User: My target is a bacterial cyclase, possibly a single domain of it: MEKRVLFDFDIEFTNGGGIQGQKFRLDIEGDDISDEELAQYIVEDMRLLMVDKVSILNKKIINEKHKRQD

The starting binder is this nanobody: DVQLQESGGGLVQAGGSLRLSCAASGSTDDIQVRGWWRQAPGKEREFVARIDDGGNTVLADSVKGRFTISIDSAENTLALQMNRLKPEDTAVYYCFAIDEYMYWGQGTQVTVSS

Structure prediction before any mutation:
């Protein structure tokens, strides 16, 4: 049974910009993932530069299958 | 999956205007955020602007008042209106979109001559 994390995020950039997302899902290998690990993953996965702050919001561990397989 | 194609780049004199377009195709119904990044020669990529699915916009400090971001959902096309262009706006402009993944276009060159 795969576990996933459901979360919202808010990213602020150093030039006054920002990006936010809602209801994002990520497969995790353990039973949980810290906000710090999740924030680092998002920045690396999206290859974001000039990040000032990442906020993880409404985090919840779920047992939901991927909506899109392969 | 989402495919993005930019257009509208070119050469323009300082003080002039350009309008960039980004056509999106594929599975676009779940896109939450669309926008633009740019990369000038010898510099790192920088955020320019984004618009969310509610029509709310955020622009970088250096382009506020000069650039406007909009979306035509009927044509599934993102636009960046660039006014009062400066030489420092010279860059490759990349369209991006976000659903569960982040997608990038190939980029379009904007060159502003003094």
């Amino acid at each position: 049974m795969e576990k996933r994390v459901l979360f919202d995020f808010d990213i602020e950039f150093t030039n006054g910009g920002g990006i936010q997302g809602q209801k994002f899902r990520l497969d995790i290998e353990g039973d949980d993932i810290s906000d710090e690990e999740l924030a680092q993953y998002i920045v690396e996965d999206m290859r974001l530069l000039m990040v000032d702050k990442v906020s993880i919001l409404n985090k919840k561990i779920i047992n939901e299958k991927h909506k899109r397989q392969d | 999956d989402v495919q993005l194609q930019e257009s509208g780049g070119g050469l323009v004199q300082a003080g002039g205007s350009l309008r960039l377009s980004c056509a999106a195709s594929g599975s676009t119904d779940d896109i939450q955020v669309r926008g633009w990044w740019r990369q000038a020669p010898g510099k790192e990529r920088e955020f320019v602007a984004r618009i969310d699915d509610g029509g709310n916009t955020v622009l970088a400090d250096s382009v506020k008042g000069r650039f406007t971001i909009s979306i035509d959902s009927a044509e599934n096309t993102l636009a960046l209106q660039m006014n009062r262009l400066k030489p420092e706006d010279t860059a490759v402009y990349y369209c991006f979109a976000i659903d569960e993944y982040m997608y990038w276009g190939q980029g379009t060159q904007v060159t502003v001559s003094s």

Where does it sit?

Advisor: It covers target strand residues including F13 and G16 through R25, the helical D45 and M46, and the loop from R47 to M50. All structures and binding effects here are computed predictions, not measurements. Numbering runs sequentially along each chain, without an antibody scheme.

User: Does D99->N with Y103->F in the binder give the target a stronger partner than the start?

Advisor: No, an equivalent one is predicted. In CDR3, position 99 only grazes target F24, charged or not, and neither ring at 103 keeps a target contact. The start remains our reference, the best design so far.

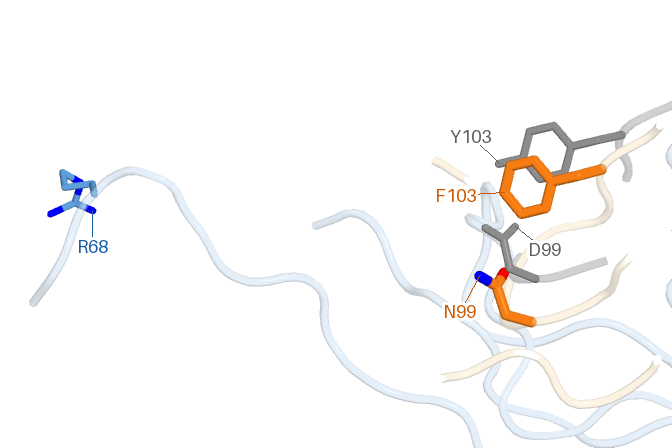
D99->N and Y103->F with target R68, showing old side chains in gray, new ones in orange and target residues in blue. Each close-up shows one of several predicted models, with close polar atoms joined by dashes; the description keeps to bonds found in a majority of the models.

User: Is V33->T with E100->Q deleterious to binding?

Advisor: No, the pair is predicted to be highly advantageous and joins the reference. CDR1 position 33 just brushes target Q20 either way. In CDR3, E100 hardly reaches target F24 and R25, whereas Q100 rests against F24 and hydrogen-bonds to the backbone of K23 and R25. An amide can donate hydrogen bonds as a carboxylate cannot, which may explain the gain, though neither substitution is tested alone.

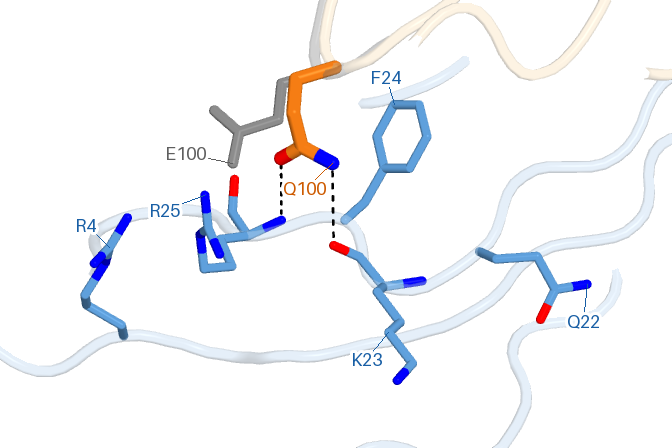
E100->Q with target K23, F24 and R25.

User: Compared with the reference, does the Q100->Y variant have improved binding?

Advisor: No, predicted binding declines. Tyrosine leans on target K23 but gives up the backbone hydrogen bonds and the F24 contact, suggesting that a ring is a poor substitute for the amide.

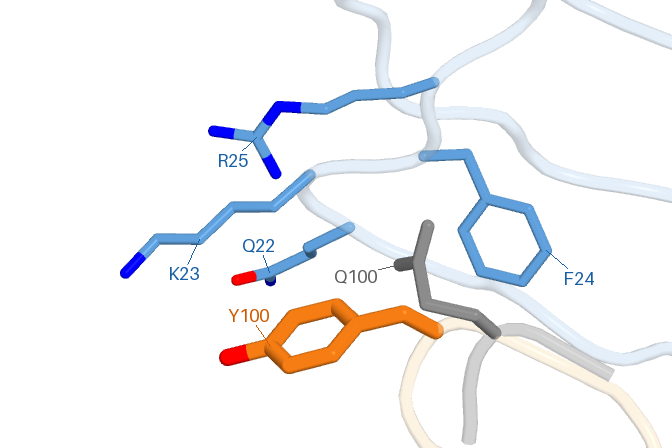
Q100->Y with target Q22 through R25.

User: Does T33->Y reduce affinity?

Advisor: Yes, predicted affinity drops sharply. Threonine only skims target Q20, and the tyrosine variant cannot be placed with confidence. There may be no room for a large ring.

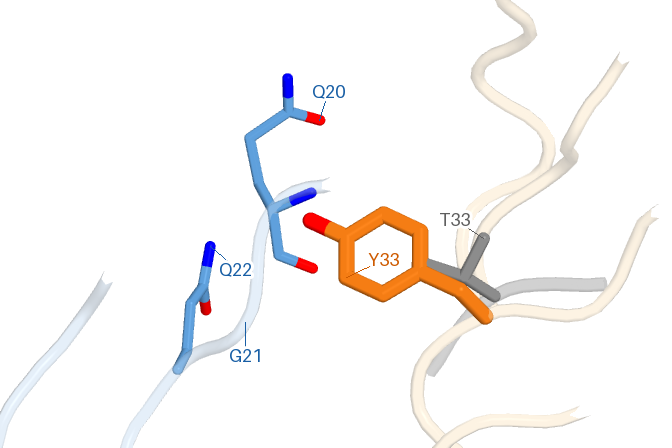
T33->Y with target Q20, G21 and Q22.

User: Does V58->Y make a stronger partner?

Advisor: No, a much weaker one is predicted. V58 in CDR2 lies against target G17, and tyrosine leaves no reliable binding arrangement. Glycine lets a neighbour approach the backbone closely, so the ring is probably too bulky.

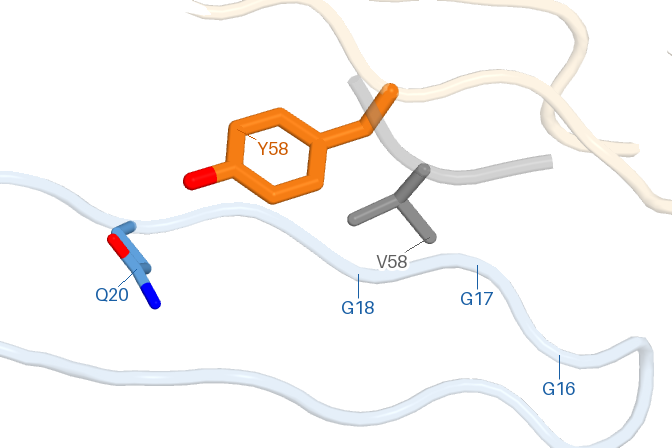
V58->Y with target G16, G17 and G18.

User: Is I98->L deleterious?

Advisor: No, it is modelled as advantageous and is carried forward. This CDR3 residue keeps target F24 and also reaches M46, although binder M102 loses target L48. Moving the side chain's branch outward may fit this hydrophobic patch better.

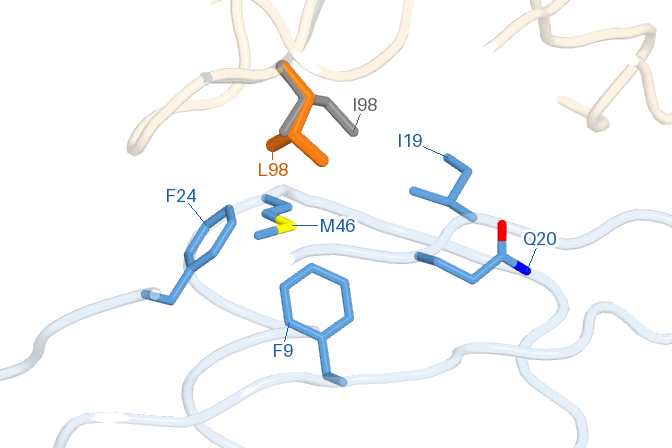
I98->L with target I19, F24 and M46.

User: Does V58->L with F96->A improve on the reference?

Advisor: Yes, predicted binding improves, and both are kept. The longer L58 covers target G18 as well as G17, while alanine at CDR3 position 96 gives up target I19. In the framework, E44 takes over from W37 and E46 against target M50, and W104 gains contact with target R47 and a hydrogen bond to the M46 backbone. Neither substitution can be credited separately.

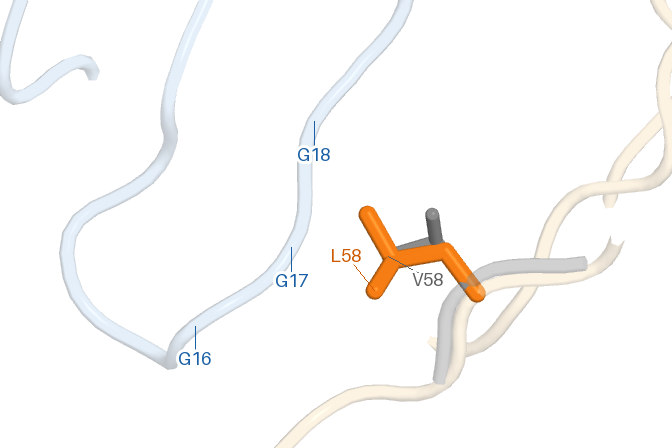
V58->L with target G16, G17 and G18.

User: Does Y101->M reduce affinity?

Advisor: No, computed affinity seems steady. This CDR3 tyrosine merely brushes target D45, and methionine makes no lasting contact, so little appears to be lost. The reference keeps Y101.

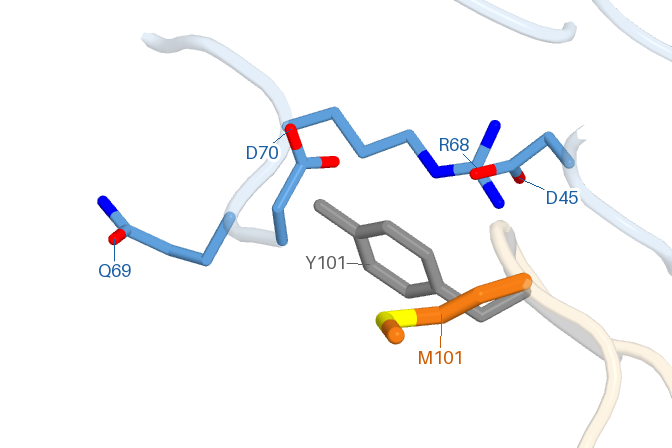
Y101->M with target D45 and R68 through D70.

User: Does R50->I give the target a stronger partner?

Advisor: No, a far weaker one is expected. R50 in CDR2 lies along target I19 and hydrogen-bonds to Q20, while the variant has no dependable placement. Isoleucine presumably lacks the necessary reach and polar tip.

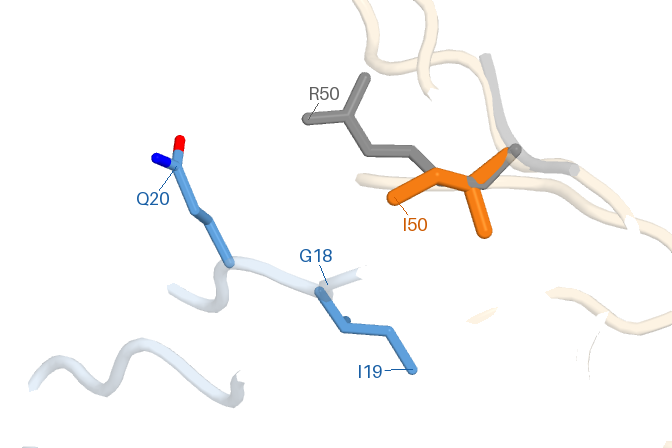
R50->I with target G18, I19 and Q20.

User: Is L58->P deleterious?

Advisor: Yes, severely so in the prediction. Leucine covers target G17 and G18, but with proline the complex is uncertain. Proline restricts the backbone and removes its amide hydrogen, which could distort CDR2.

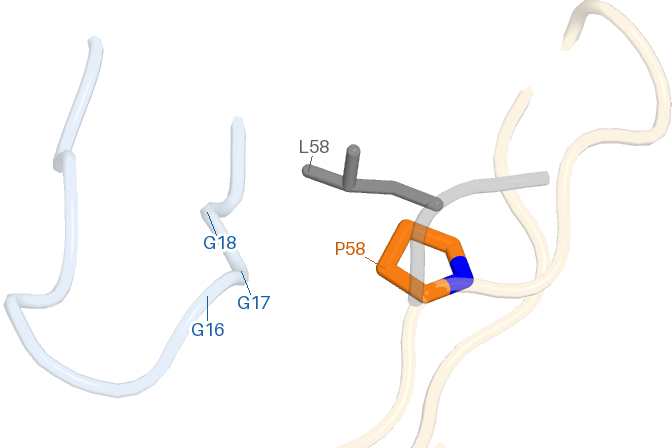
L58->P with target G16, G17 and G18.

User: Does the variant with Q100->E and M102->P bind better?

Advisor: No, predicted binding declines steeply, with no trustworthy structure. In the reference, Q100 bonds to the target backbone and CDR3's M102 touches target M46. Losing the amide, constraining the loop with proline, or both could be responsible.

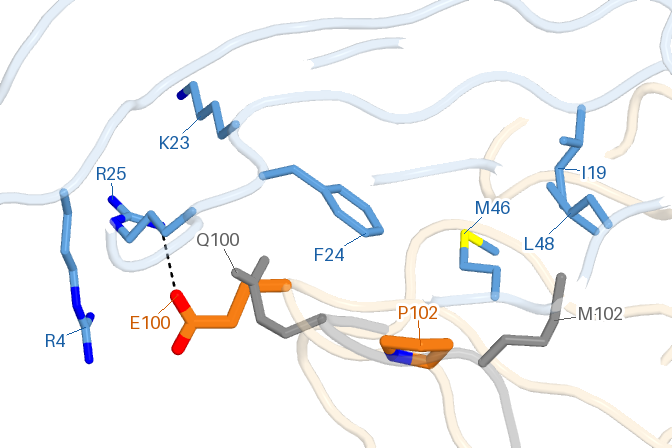
Q100->E and M102->P with target K23, F24, R25 and M46.

User: Does R50->T with D99->I reduce affinity?

Advisor: Yes, modelled affinity decreases. T50 trades target I19 and Q20 for a hydrogen bond to the G18 backbone, while position 99 still only grazes F24. Binder L58 loses target G17, though binder E46 and M102 pick up M50 and I19, respectively. Arginine's loss is the likelier cause, but it is not isolated here.

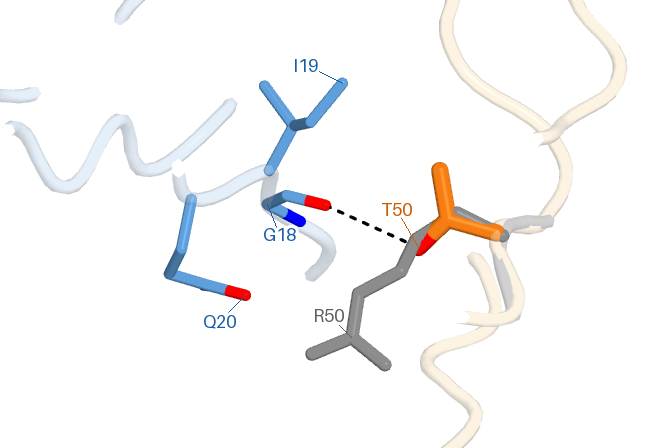
R50->T with target G18, I19 and Q20.

User: Does Q100->V make a stronger partner?

Advisor: No, a much weaker one is predicted, and its position on the target is unclear. Valine is short and nonpolar, so its side chain cannot reproduce glutamine's hydrogen bonds to target K23 and R25.

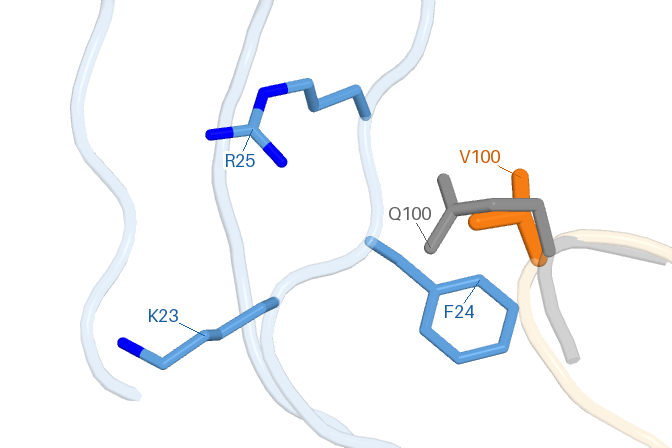
Q100->V laid onto the reference pose, with target K23, F24 and R25.

User: Is L59->D with Y101->F deleterious?

Advisor: No, the pair is computed to be neutral, and the reference stands. Before and after, CDR2 position 59 hardly meets target G16, and 101 hardly meets D45. Both appear peripheral.

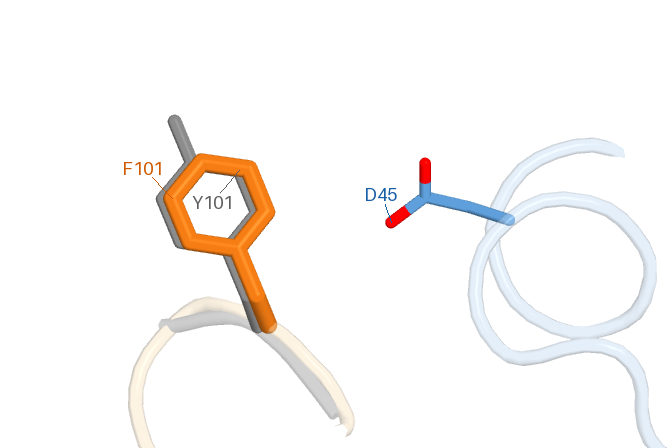
Y101->F with target D45.

User: Does Q32->M improve binding over the reference?

Advisor: No, predicted binding falls a long way. Q32 in CDR1 hydrogen-bonds to the backbone of target Q22. Methionine is similar in length but cannot donate that bond, which may be why no convincing complex emerges.

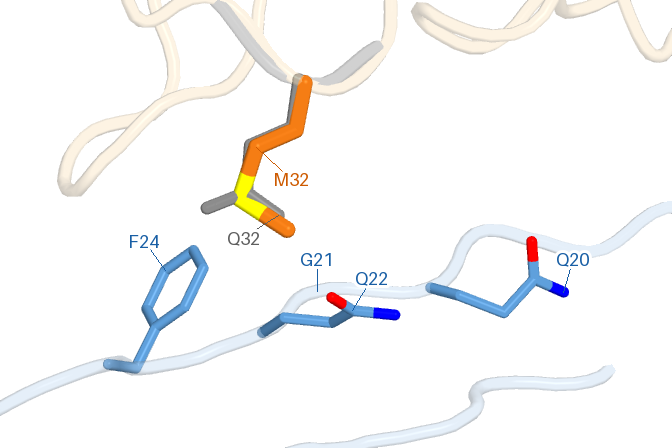
Q32->M laid onto the reference pose, with target Q20, G21, Q22 and F24.

User: Does L58->V with L98->I reduce affinity?

Advisor: Yes, predicted affinity decreases greatly with these two starting residues restored. V58 loses target G18, while I98 keeps F24 and adds I19. Binder Q100 also loses its bond to target R25. New contacts from binder R45, E46 and R50, to target R47, M50 and G18 respectively, apparently do not compensate.

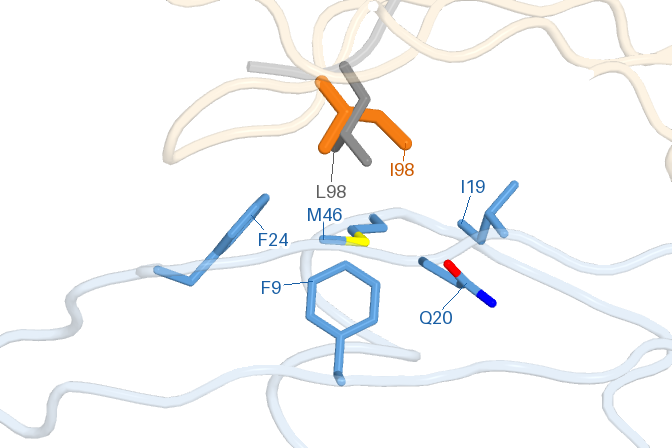
L98->I with target I19, F24 and M46.

User: Does M102->I give the target a stronger partner?

Advisor: No, a far weaker one is modelled. Both residues touch target M46, but binder W104 loses its hydrogen bond to the M46 backbone. Isoleucine's branch may shift the end of CDR3, though the contacts only partly explain so large a drop.

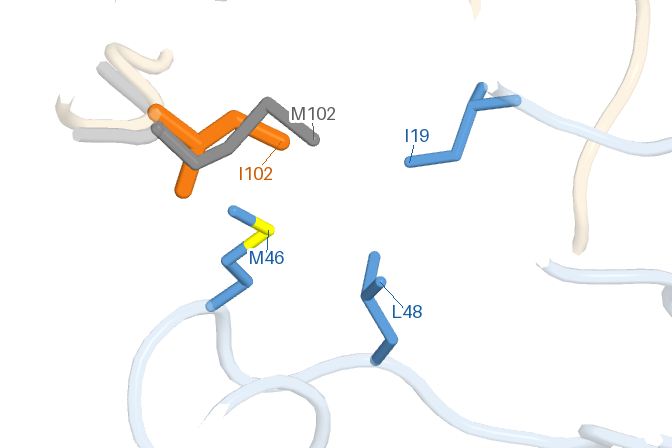
M102->I with target I19, M46 and L48.

User: Is L59->M deleterious?

Advisor: No, it is predicted to be neutral. Either side chain only skims target G16, and the reference keeps leucine.

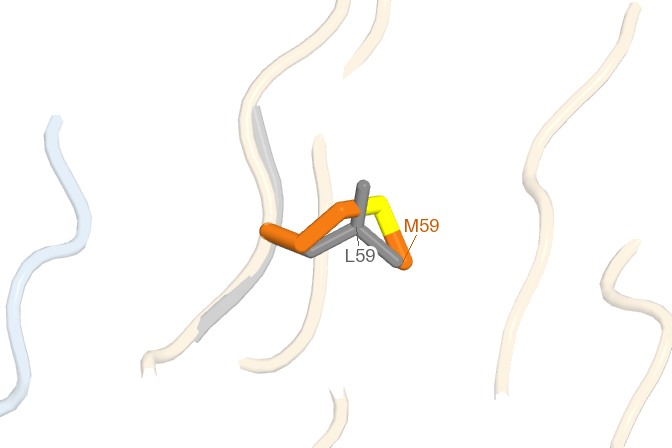
L59->M, with no target residue close enough to draw.

User: Does L58->T with Q100->M improve binding?

Advisor: No, computed binding declines sharply, and the variant cannot be reliably positioned. Threonine offers less nonpolar surface to target G17 and G18, and methionine lacks the amide that bonds to K23 and R25. Either could account for the loss.

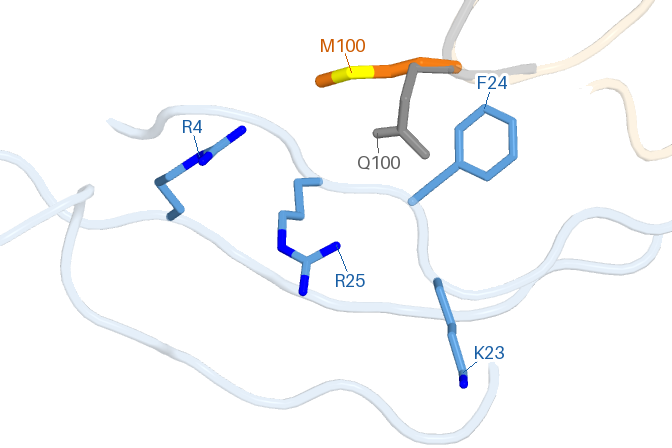
Q100->M with target K23, F24 and R25.

User: Which design is best overall?

Advisor: The one carrying V33->T, V58->L, F96->A, I98->L and E100->Q. It has a confidently modelled interface and is predicted to bind far better than the start: DVQLQESGGGLVQAGGSLRLSCAASGSTDDIQTRGWWRQAPGKEREFVARIDDGGNTLLADSVKGRFTISIDSAENTLALQMNRLKPEDTAVYYCAALDQYMYWGQGTQVTVSS

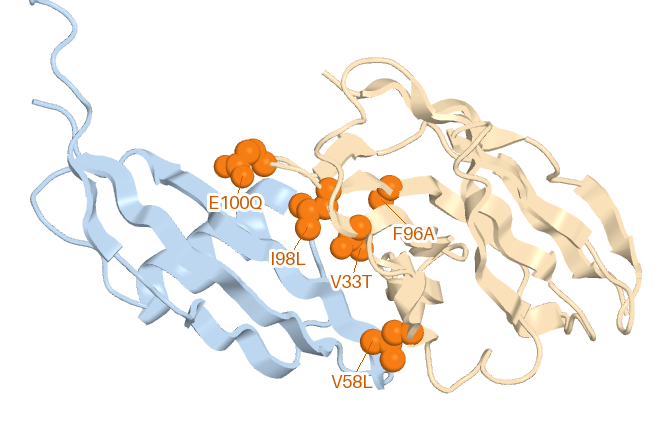
The final complex, with the target pale blue, the binder pale orange and side chains that differ from the start as orange spheres.

User: What does this target want from a binder?

Advisor: The predictions favor hydrogen-bond donors along its strand: binder Q32 for the Q22 backbone, Q100 for the K23 and R25 backbone, and the long R50 for Q20. They also favor nonpolar side chains of particular shapes: L58 over target G17 and G18, L98 against F24, and unbranched M102 against M46. Alanine suffices at 96 alongside L58.

The modelled framework completes the interface, although no variant tests it. Binder W37 and F47 meet target F13, D61 bonds to N15, and E44, R45 and W104 engage the target's M46 to M50 stretch.

Binder positions 59, 99, 101 and 103 appear more tolerant. The predictions argue against large rings at 33 or 58, proline at 58, isoleucine at 102, and replacing the polar side chains at 32, 50 or 100.